Researcher: Which surface of the target does the binder cover? The target is a GSKIP domain-containing protein from Boletales.

Target sequence: MSVPHWMSRLYNRVSKGWRPNFQATDNMTSSSSSFYYNELRRALSEQSFGLTRYDVARQYTAHEASAFVTLLEGTTLKVSLNARGYRFDGGQTLESIEGLLQSVSPMYLQKRRDTLFAKLQDLQ

Starting binder, a 67-residue minibinder: MSELEELKELLFDPADFEAFLDSMRRYSPVLEALGRSDDPARRELYRDIIDFADDQEAQALRAQRQQ

Modelled complex:
Amino acid sequence: MSVPHWMSRLYNRVSKGWRPNFQATDNMTSSSSSFYYNELRRALSEQSFGLTRYDVARQYTAHEASAFVTLLEGTTLKVSLNARGYRFDGGQTLESIEGLLQSVSPMYLQKRRDTLFAKLQDLQ
Amino acid sequence: MSELEELKELLFDPADFEAFLDSMRRYSPVLEALGRSDDPARRELYRDIIDFADDQEAQALRAQRQQ
């Protein structure tokens, strides 16, 4: 239980090219208080291709952040991120923002597949 | 038809989850080459495909548990 399941995808991407300098920013103490907020904001920014809009709440805690997400279908849902993972209000917790979004948005899933297909076509 | 083109076709028809998994096993040398590429875009594509496959598997397992 040293690493939450949802964080494994983050670790794979961070280890490939990202090097945050924690000592320059916080003197090693309270940077974790905004961890979920920063991660939720980053994760949703990567998903904008498949969303109408999103608004990450400025009110958060050291243990949880939330956002309102408007799907391409027009529905607006509240997404939360905490140590257990991503969750829609009233729903199950999932391991990734991508898994969460595709579970409720067929249009997001189609956009995701279209993106992968286009990248595969560019290979030759 | 190349193996990569077969994989492309399966990405557009994920309703057959078992065929998708079998194709991933069959095409793993192609996917591994993407992951080892000197080109960052190819490495990112590899990761995106793996993440997509993981998400499809998780979704199928959730559907089974709800039945």

Modeller: Mainly a helical stretch of the target from Leu109 to Leu123, which mixes hydrophobic and basic side chains, along with nearby Arg9, Arg13 and Gln102. The binder meets it chiefly with helices 1 and 4. All structures and binding effects here are computed, not measured, and reflect how a structure predictor rates the interface.

Researcher: What does L4S/K8F do?

Modeller: Predicted affinity decreases. In helix 1, Leu4 rests against the target's Leu123, whereas the smaller, polar serine touches Gln124. Phe8 keeps the lysine's contacts with target Phe117 and Leu120 but cannot make its hydrogen bond to the Leu120 backbone. Either loss could matter.

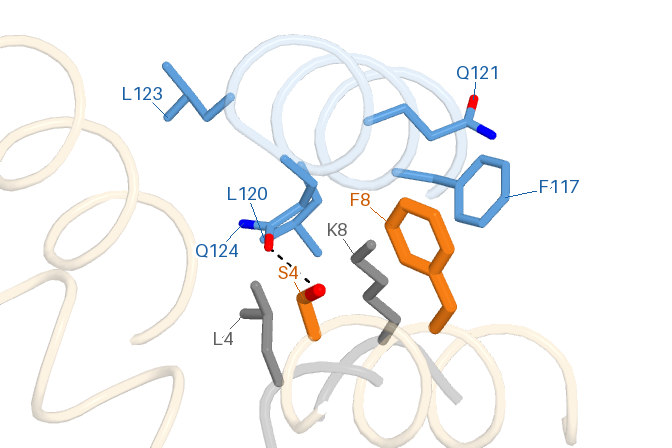
L4S/K8F near target Phe117, Leu120, Leu123 and Gln124, with old side chains gray, new ones orange and target residues blue. Here and below, any dashes link polar atoms that lie close in one sampled model; the text follows the consensus of the predictions, so the two can differ.

Researcher: And D48L/D55N, in helix 4?

Modeller: Computed binding drops sharply, with no reliable placement of the binder. Asp48 normally forms salt bridges with the target's Arg13 and Lys119, and Asp55 with its Arg9 and Arg112. Both replacements are neutral, so lost charge pairing is a likely cause.

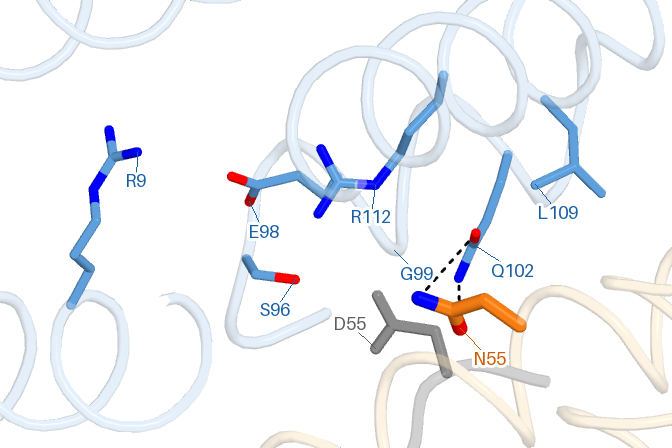
D55N with target Arg9, Ser96, Glu98 and Arg112.

Researcher: How about L45V/D48F?

Modeller: It is predicted to weaken binding greatly, and the pose is again uncertain. Valine has less reach than Leu45, which lies against target Lys119, Leu120 and Leu123. Phenylalanine puts an uncharged ring where Asp48 pairs with basic groups. Both could contribute.

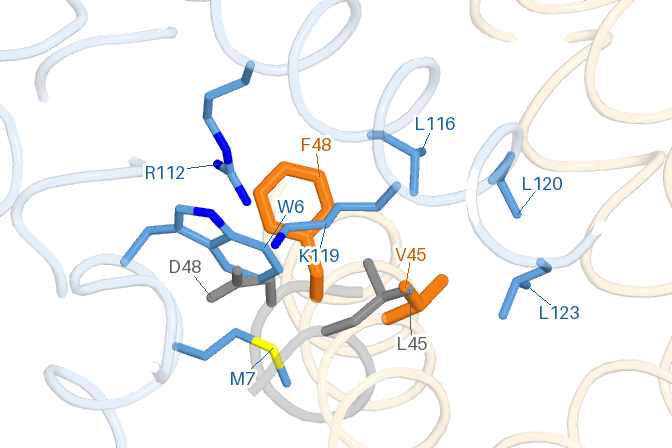
L45V/D48F with target Leu116, Lys119, Leu120 and Leu123.

Researcher: What happens with D54F/Q56V?

Modeller: This mutant is far inferior by the score. Asp54 only grazes the target's Arg9, while Phe54 settles against its Met7 and Tyr11, and the binder shifts. Valine cannot make Gln56's hydrogen bond to target Gln102. The new aromatic contacts apparently fail to make up for the changed fit.

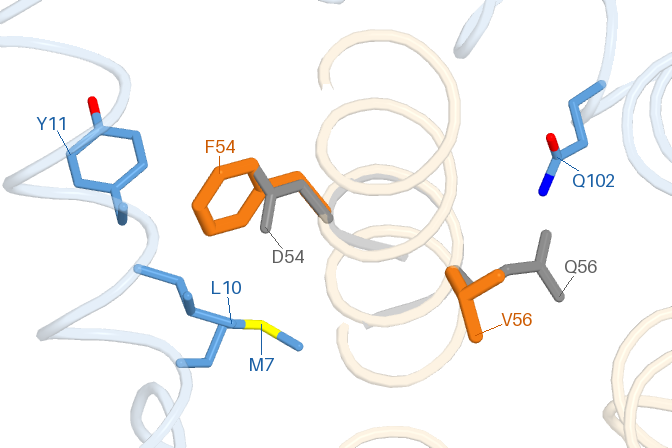
D54F/Q56V with target Met7, Tyr11 and Gln102, the old binder overlaid on the new pose.

Researcher: What about D51G/F52L?

Modeller: It is predicted to destabilize the complex. Glycine gives up Asp51's salt bridges to target Arg9 and Arg13, though its backbone hydrogen-bonds to Arg112 in a shifted pose. Phe52 spans the target's Leu109, Arg112, Arg113 and Leu116, but leucine reaches only Arg112 and Leu116. Charge pairing and coverage shrink together, and glycine may also loosen the helix.

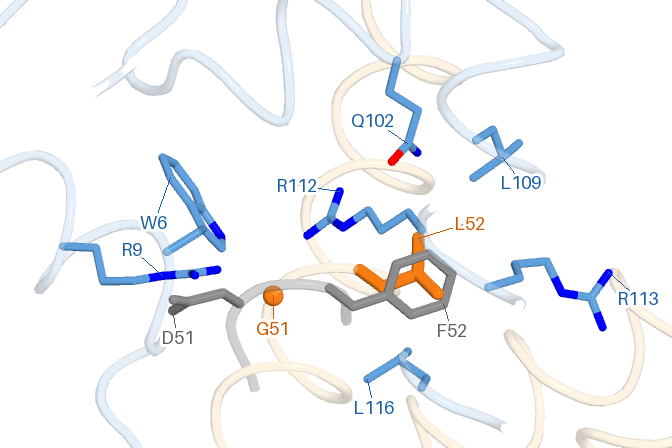
D51G/F52L with target Arg9, Leu109, Arg112, Arg113 and Leu116.

Researcher: How does L4I/M24D fare?

Modeller: Predicted affinity increases, making this the running best. Ile4 touches target Leu123 just as leucine does, and loop position 24 has no lasting target contact as either residue. The binder's Arg42 gains a hydrogen bond to the target's Gln124 backbone, while its Lys8 loses the one to Leu120. These contacts do not clearly explain the gain.

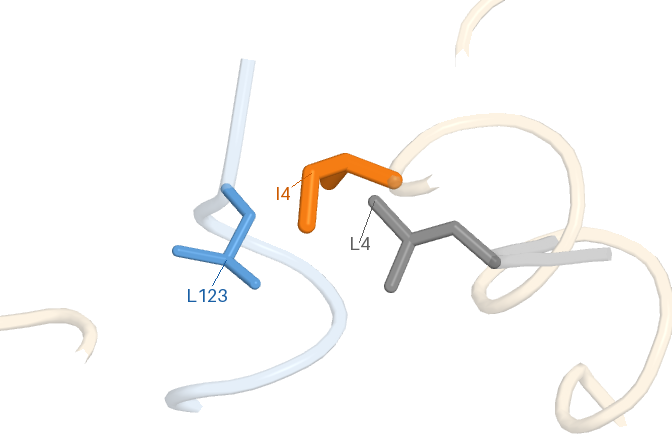
L4I beside target Leu123, the old binder overlaid on the new pose.

Researcher: On that background, what does D48E/D55R do?

Modeller: Computed binding falls steeply, and no dependable pose emerges. Glu48 keeps its charge, but Arg55 reverses the charge at a position that pairs with target Arg9 and Arg112. Repulsion there is plausible, although the longer side chain at 48 could also play a part.

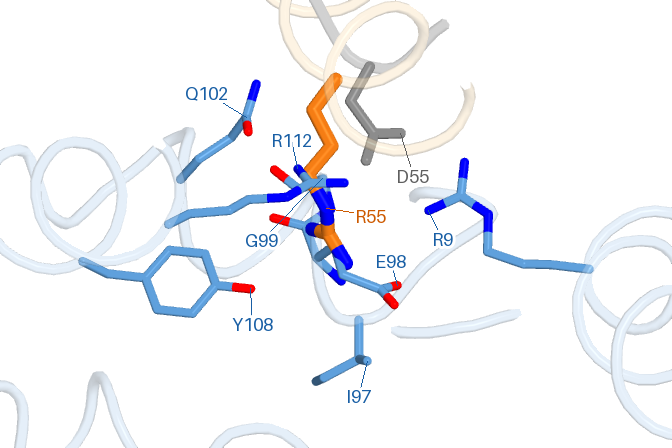
D55R with target Arg9, Glu98 and Arg112, the mutant overlaid on the earlier pose.

Researcher: And I4T/L34D?

Modeller: The pair is predicted to weaken binding. Threonine trades Ile4's contact with target Leu123 for Leu120 and Gln124. Leu34, in helix 3, only brushes that same Leu123, and aspartate has no regular target contact. The binder's Arg42 also loses its bond to Gln124. Less hydrophobic cover for Leu123 may outweigh the contacts that binder Leu11 gains with target Leu116 and Phe117.

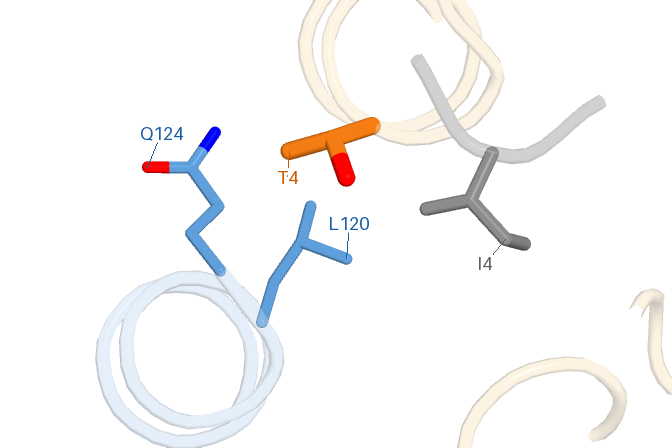
I4T with target Leu120 and Gln124, the old binder overlaid on the new pose.

Researcher: What is the result for L7M/F52K?

Modeller: Predicted affinity decreases greatly, and the binder's position is unresolved. Leu7 normally contacts target Leu120, something methionine might also manage. Lysine is the likelier problem, since it replaces the Phe52 ring with a positive charge beside the target's Arg112 and Arg113.

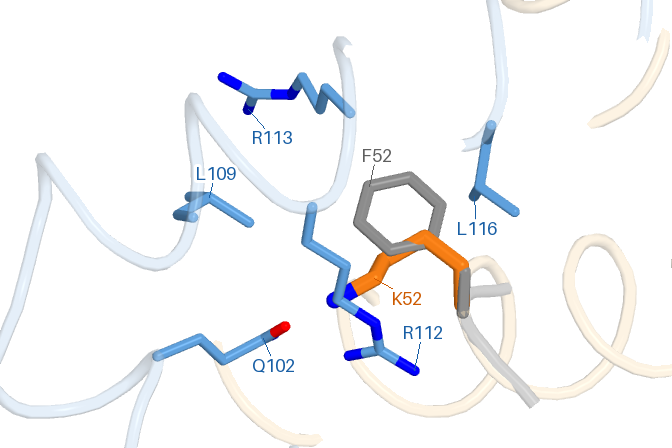
F52K with target Leu109, Arg112, Arg113 and Leu116, the mutant overlaid on the earlier pose.

Researcher: How does L45I/D51G compare?

Modeller: It is inferior to the running best by the score. Ile45 retains the leucine's contacts with target Lys119, Leu120 and Leu123. Gly51 loses the salt bridges to target Arg9 and Arg13, the pose moves, and binder Gln56 no longer bonds to Gln102. That points toward the glycine without isolating it.

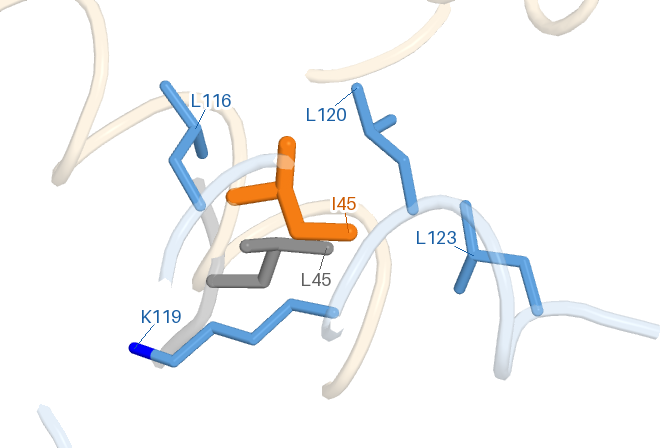
L45I with target Leu116, Lys119, Leu120 and Leu123.

Researcher: What about K8I/L11V?

Modeller: Computed binding is essentially unchanged, and the edits are not kept. In the running best, Lys8 touches target Leu120 and Gln121 and hydrogen-bonds to the Leu123 backbone. Isoleucine sits against Phe117 and Leu120 instead, while the shorter Val11 loses Leu11's contact with Leu120. Hydrophobic packing may offset what is lost.

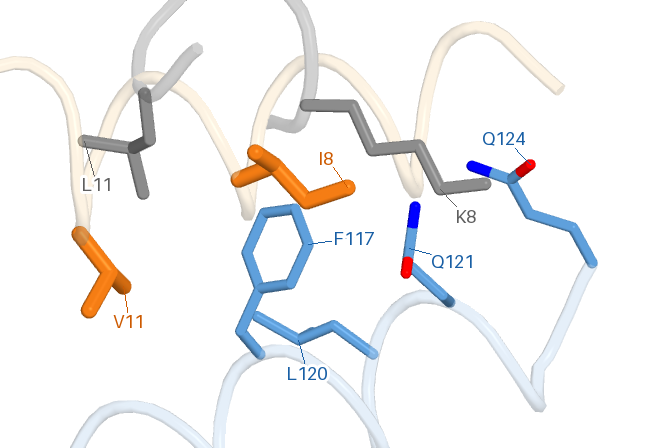
K8I/L11V with target Phe117, Leu120 and Gln121, the old binder overlaid on the new pose.

Researcher: And A41R/Q56T?

Modeller: This mutant is predicted to stabilize the complex and becomes the running best. Ala41 makes no sustained target contact, whereas the long arginine reaches the target's Leu123. Thr56 preserves the hydrogen bond to target Gln102, using a hydroxyl that the earlier valine lacks. The binder's Ile4 also adds contacts with Leu120 and Gln124. Fuller coverage of this end of the target helix may be the benefit, but neither edit can take sole credit.

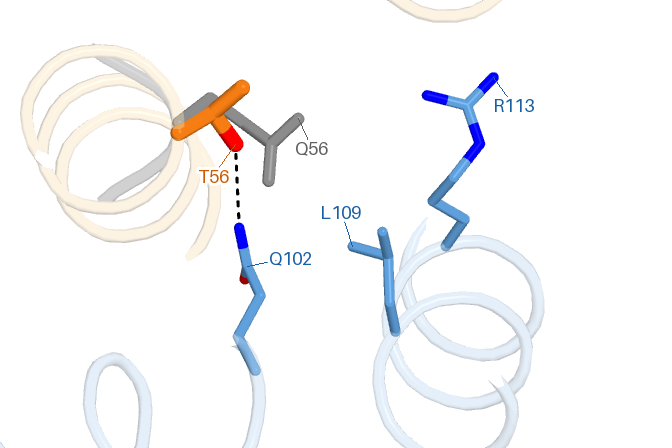
Q56T with target Gln102, Leu109 and Arg113.

Researcher: From there, what does L7V/V30A do?

Modeller: Computed binding goes up, so both edits join the running best. Val7 touches target Leu120 as the leucine does, and position 30, in helix 3, has no stable target contact before or after. The smaller side chains might adjust the binder's own packing, but the contacts offer no explanation.

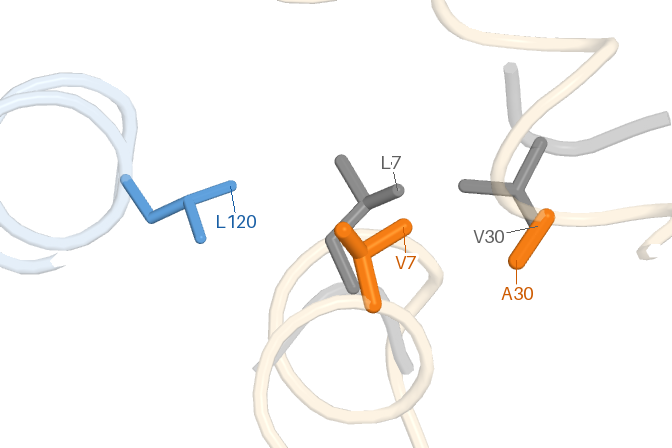
L7V/V30A with target Leu120.

Researcher: What does D51G/F52L do on this background?

Modeller: Predicted affinity decreases, as it does on the starting design. Gly51 forfeits the salt bridges to target Arg9 and Arg13, and Leu52 lacks the ring's contacts with Gln102, Leu109 and Arg113. The binder's Asp48 also loses Arg13 and its Asp55 loses Arg9, suggesting that these charge pairs support one another.

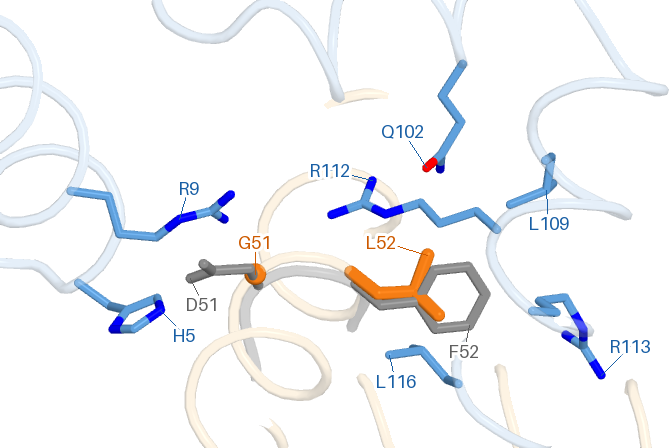
D51G/F52L with target Arg9, Gln102, Leu109, Arg112, Arg113 and Leu116.

Researcher: How about I4Q/R47E?

Modeller: It is predicted to weaken binding severely. Arg47 lies against the target's Arg13, while Glu47 hydrogen-bonds to Asn12 and Arg13, forms a salt bridge with Lys16 and touches Trp18. However, Gln4 gives up Ile4's contacts with target Leu120, Leu123 and Gln124, and the binder's Val7 and Lys8 both lose Leu120. The new polar contacts seem unable to compensate for the disturbed packing of helix 1.

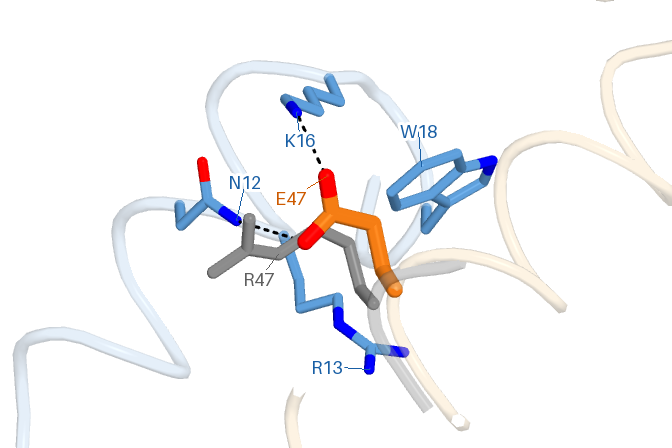
R47E with target Asn12, Arg13, Lys16 and Trp18.

Researcher: And D22Q/D48E?

Modeller: Predicted affinity stays about level, so the running best stands. Position 22, in helix 2, has no persistent target contact either way. Glu48 keeps the salt bridge to target Lys119 and exchanges the one to Arg13 for packing against Leu116. Glutamate appears tolerable here, which makes D55R the likelier cause of the large drop with D48E/D55R.

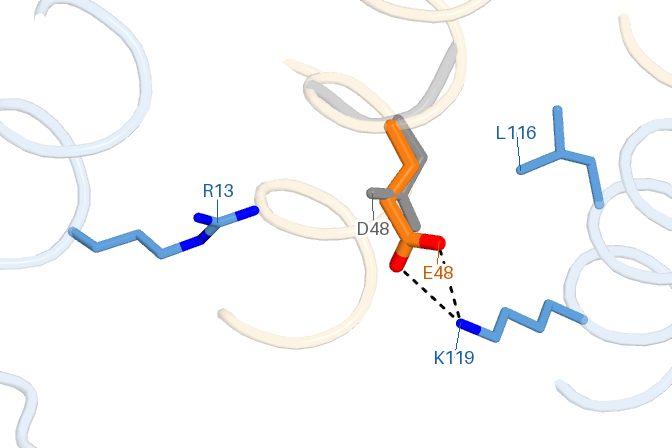
D48E with target Arg13, Leu116 and Lys119.

Researcher: Which design is best overall?

Modeller: The one carrying L4I/L7V/M24D/V30A/A41R/Q56T. It is far superior to the start by the score, and its interface is predicted with confidence.

Final sequence: MSEIEEVKELLFDPADFEAFLDSDRRYSPALEALGRSDDPRRRELYRDIIDFADDTEAQALRAQRQQ

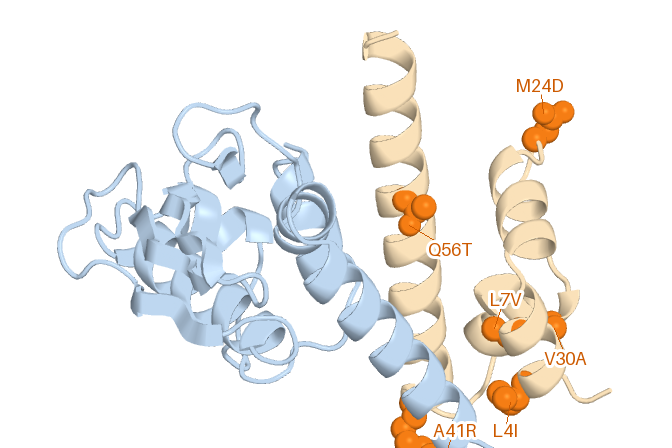
The final complex, with the target pale blue, the binder pale orange and side chains that differ from the start as orange spheres.

Researcher: So what does this target want from a binder?

Modeller: The edits come in pairs, so preferences at single positions are inferences. The predictions favor an acidic face on helix 4, with binder Asp48, Asp51 and Asp55 meeting target Arg9, Arg13, Arg112 and Lys119, and glutamate acceptable at 48. They also favor the broad ring of binder Phe52 across target Leu109, Arg112, Arg113 and Leu116, and a hydrogen-bonding residue such as threonine at 56 for target Gln102.

Around the target's Leu120 and Leu123, they favor hydrophobic side chains at binder positions 4, 7 and 45, with Ile4, Val7 and Leu45 in the best design and Arg41 adding cover. Position 8 seems to accept lysine or isoleucine.

They argue against neutralizing or reversing the acidic residues at 48, 51 and 55, putting leucine or lysine at 52, or making position 4 polar, even when a partner edit adds contacts elsewhere.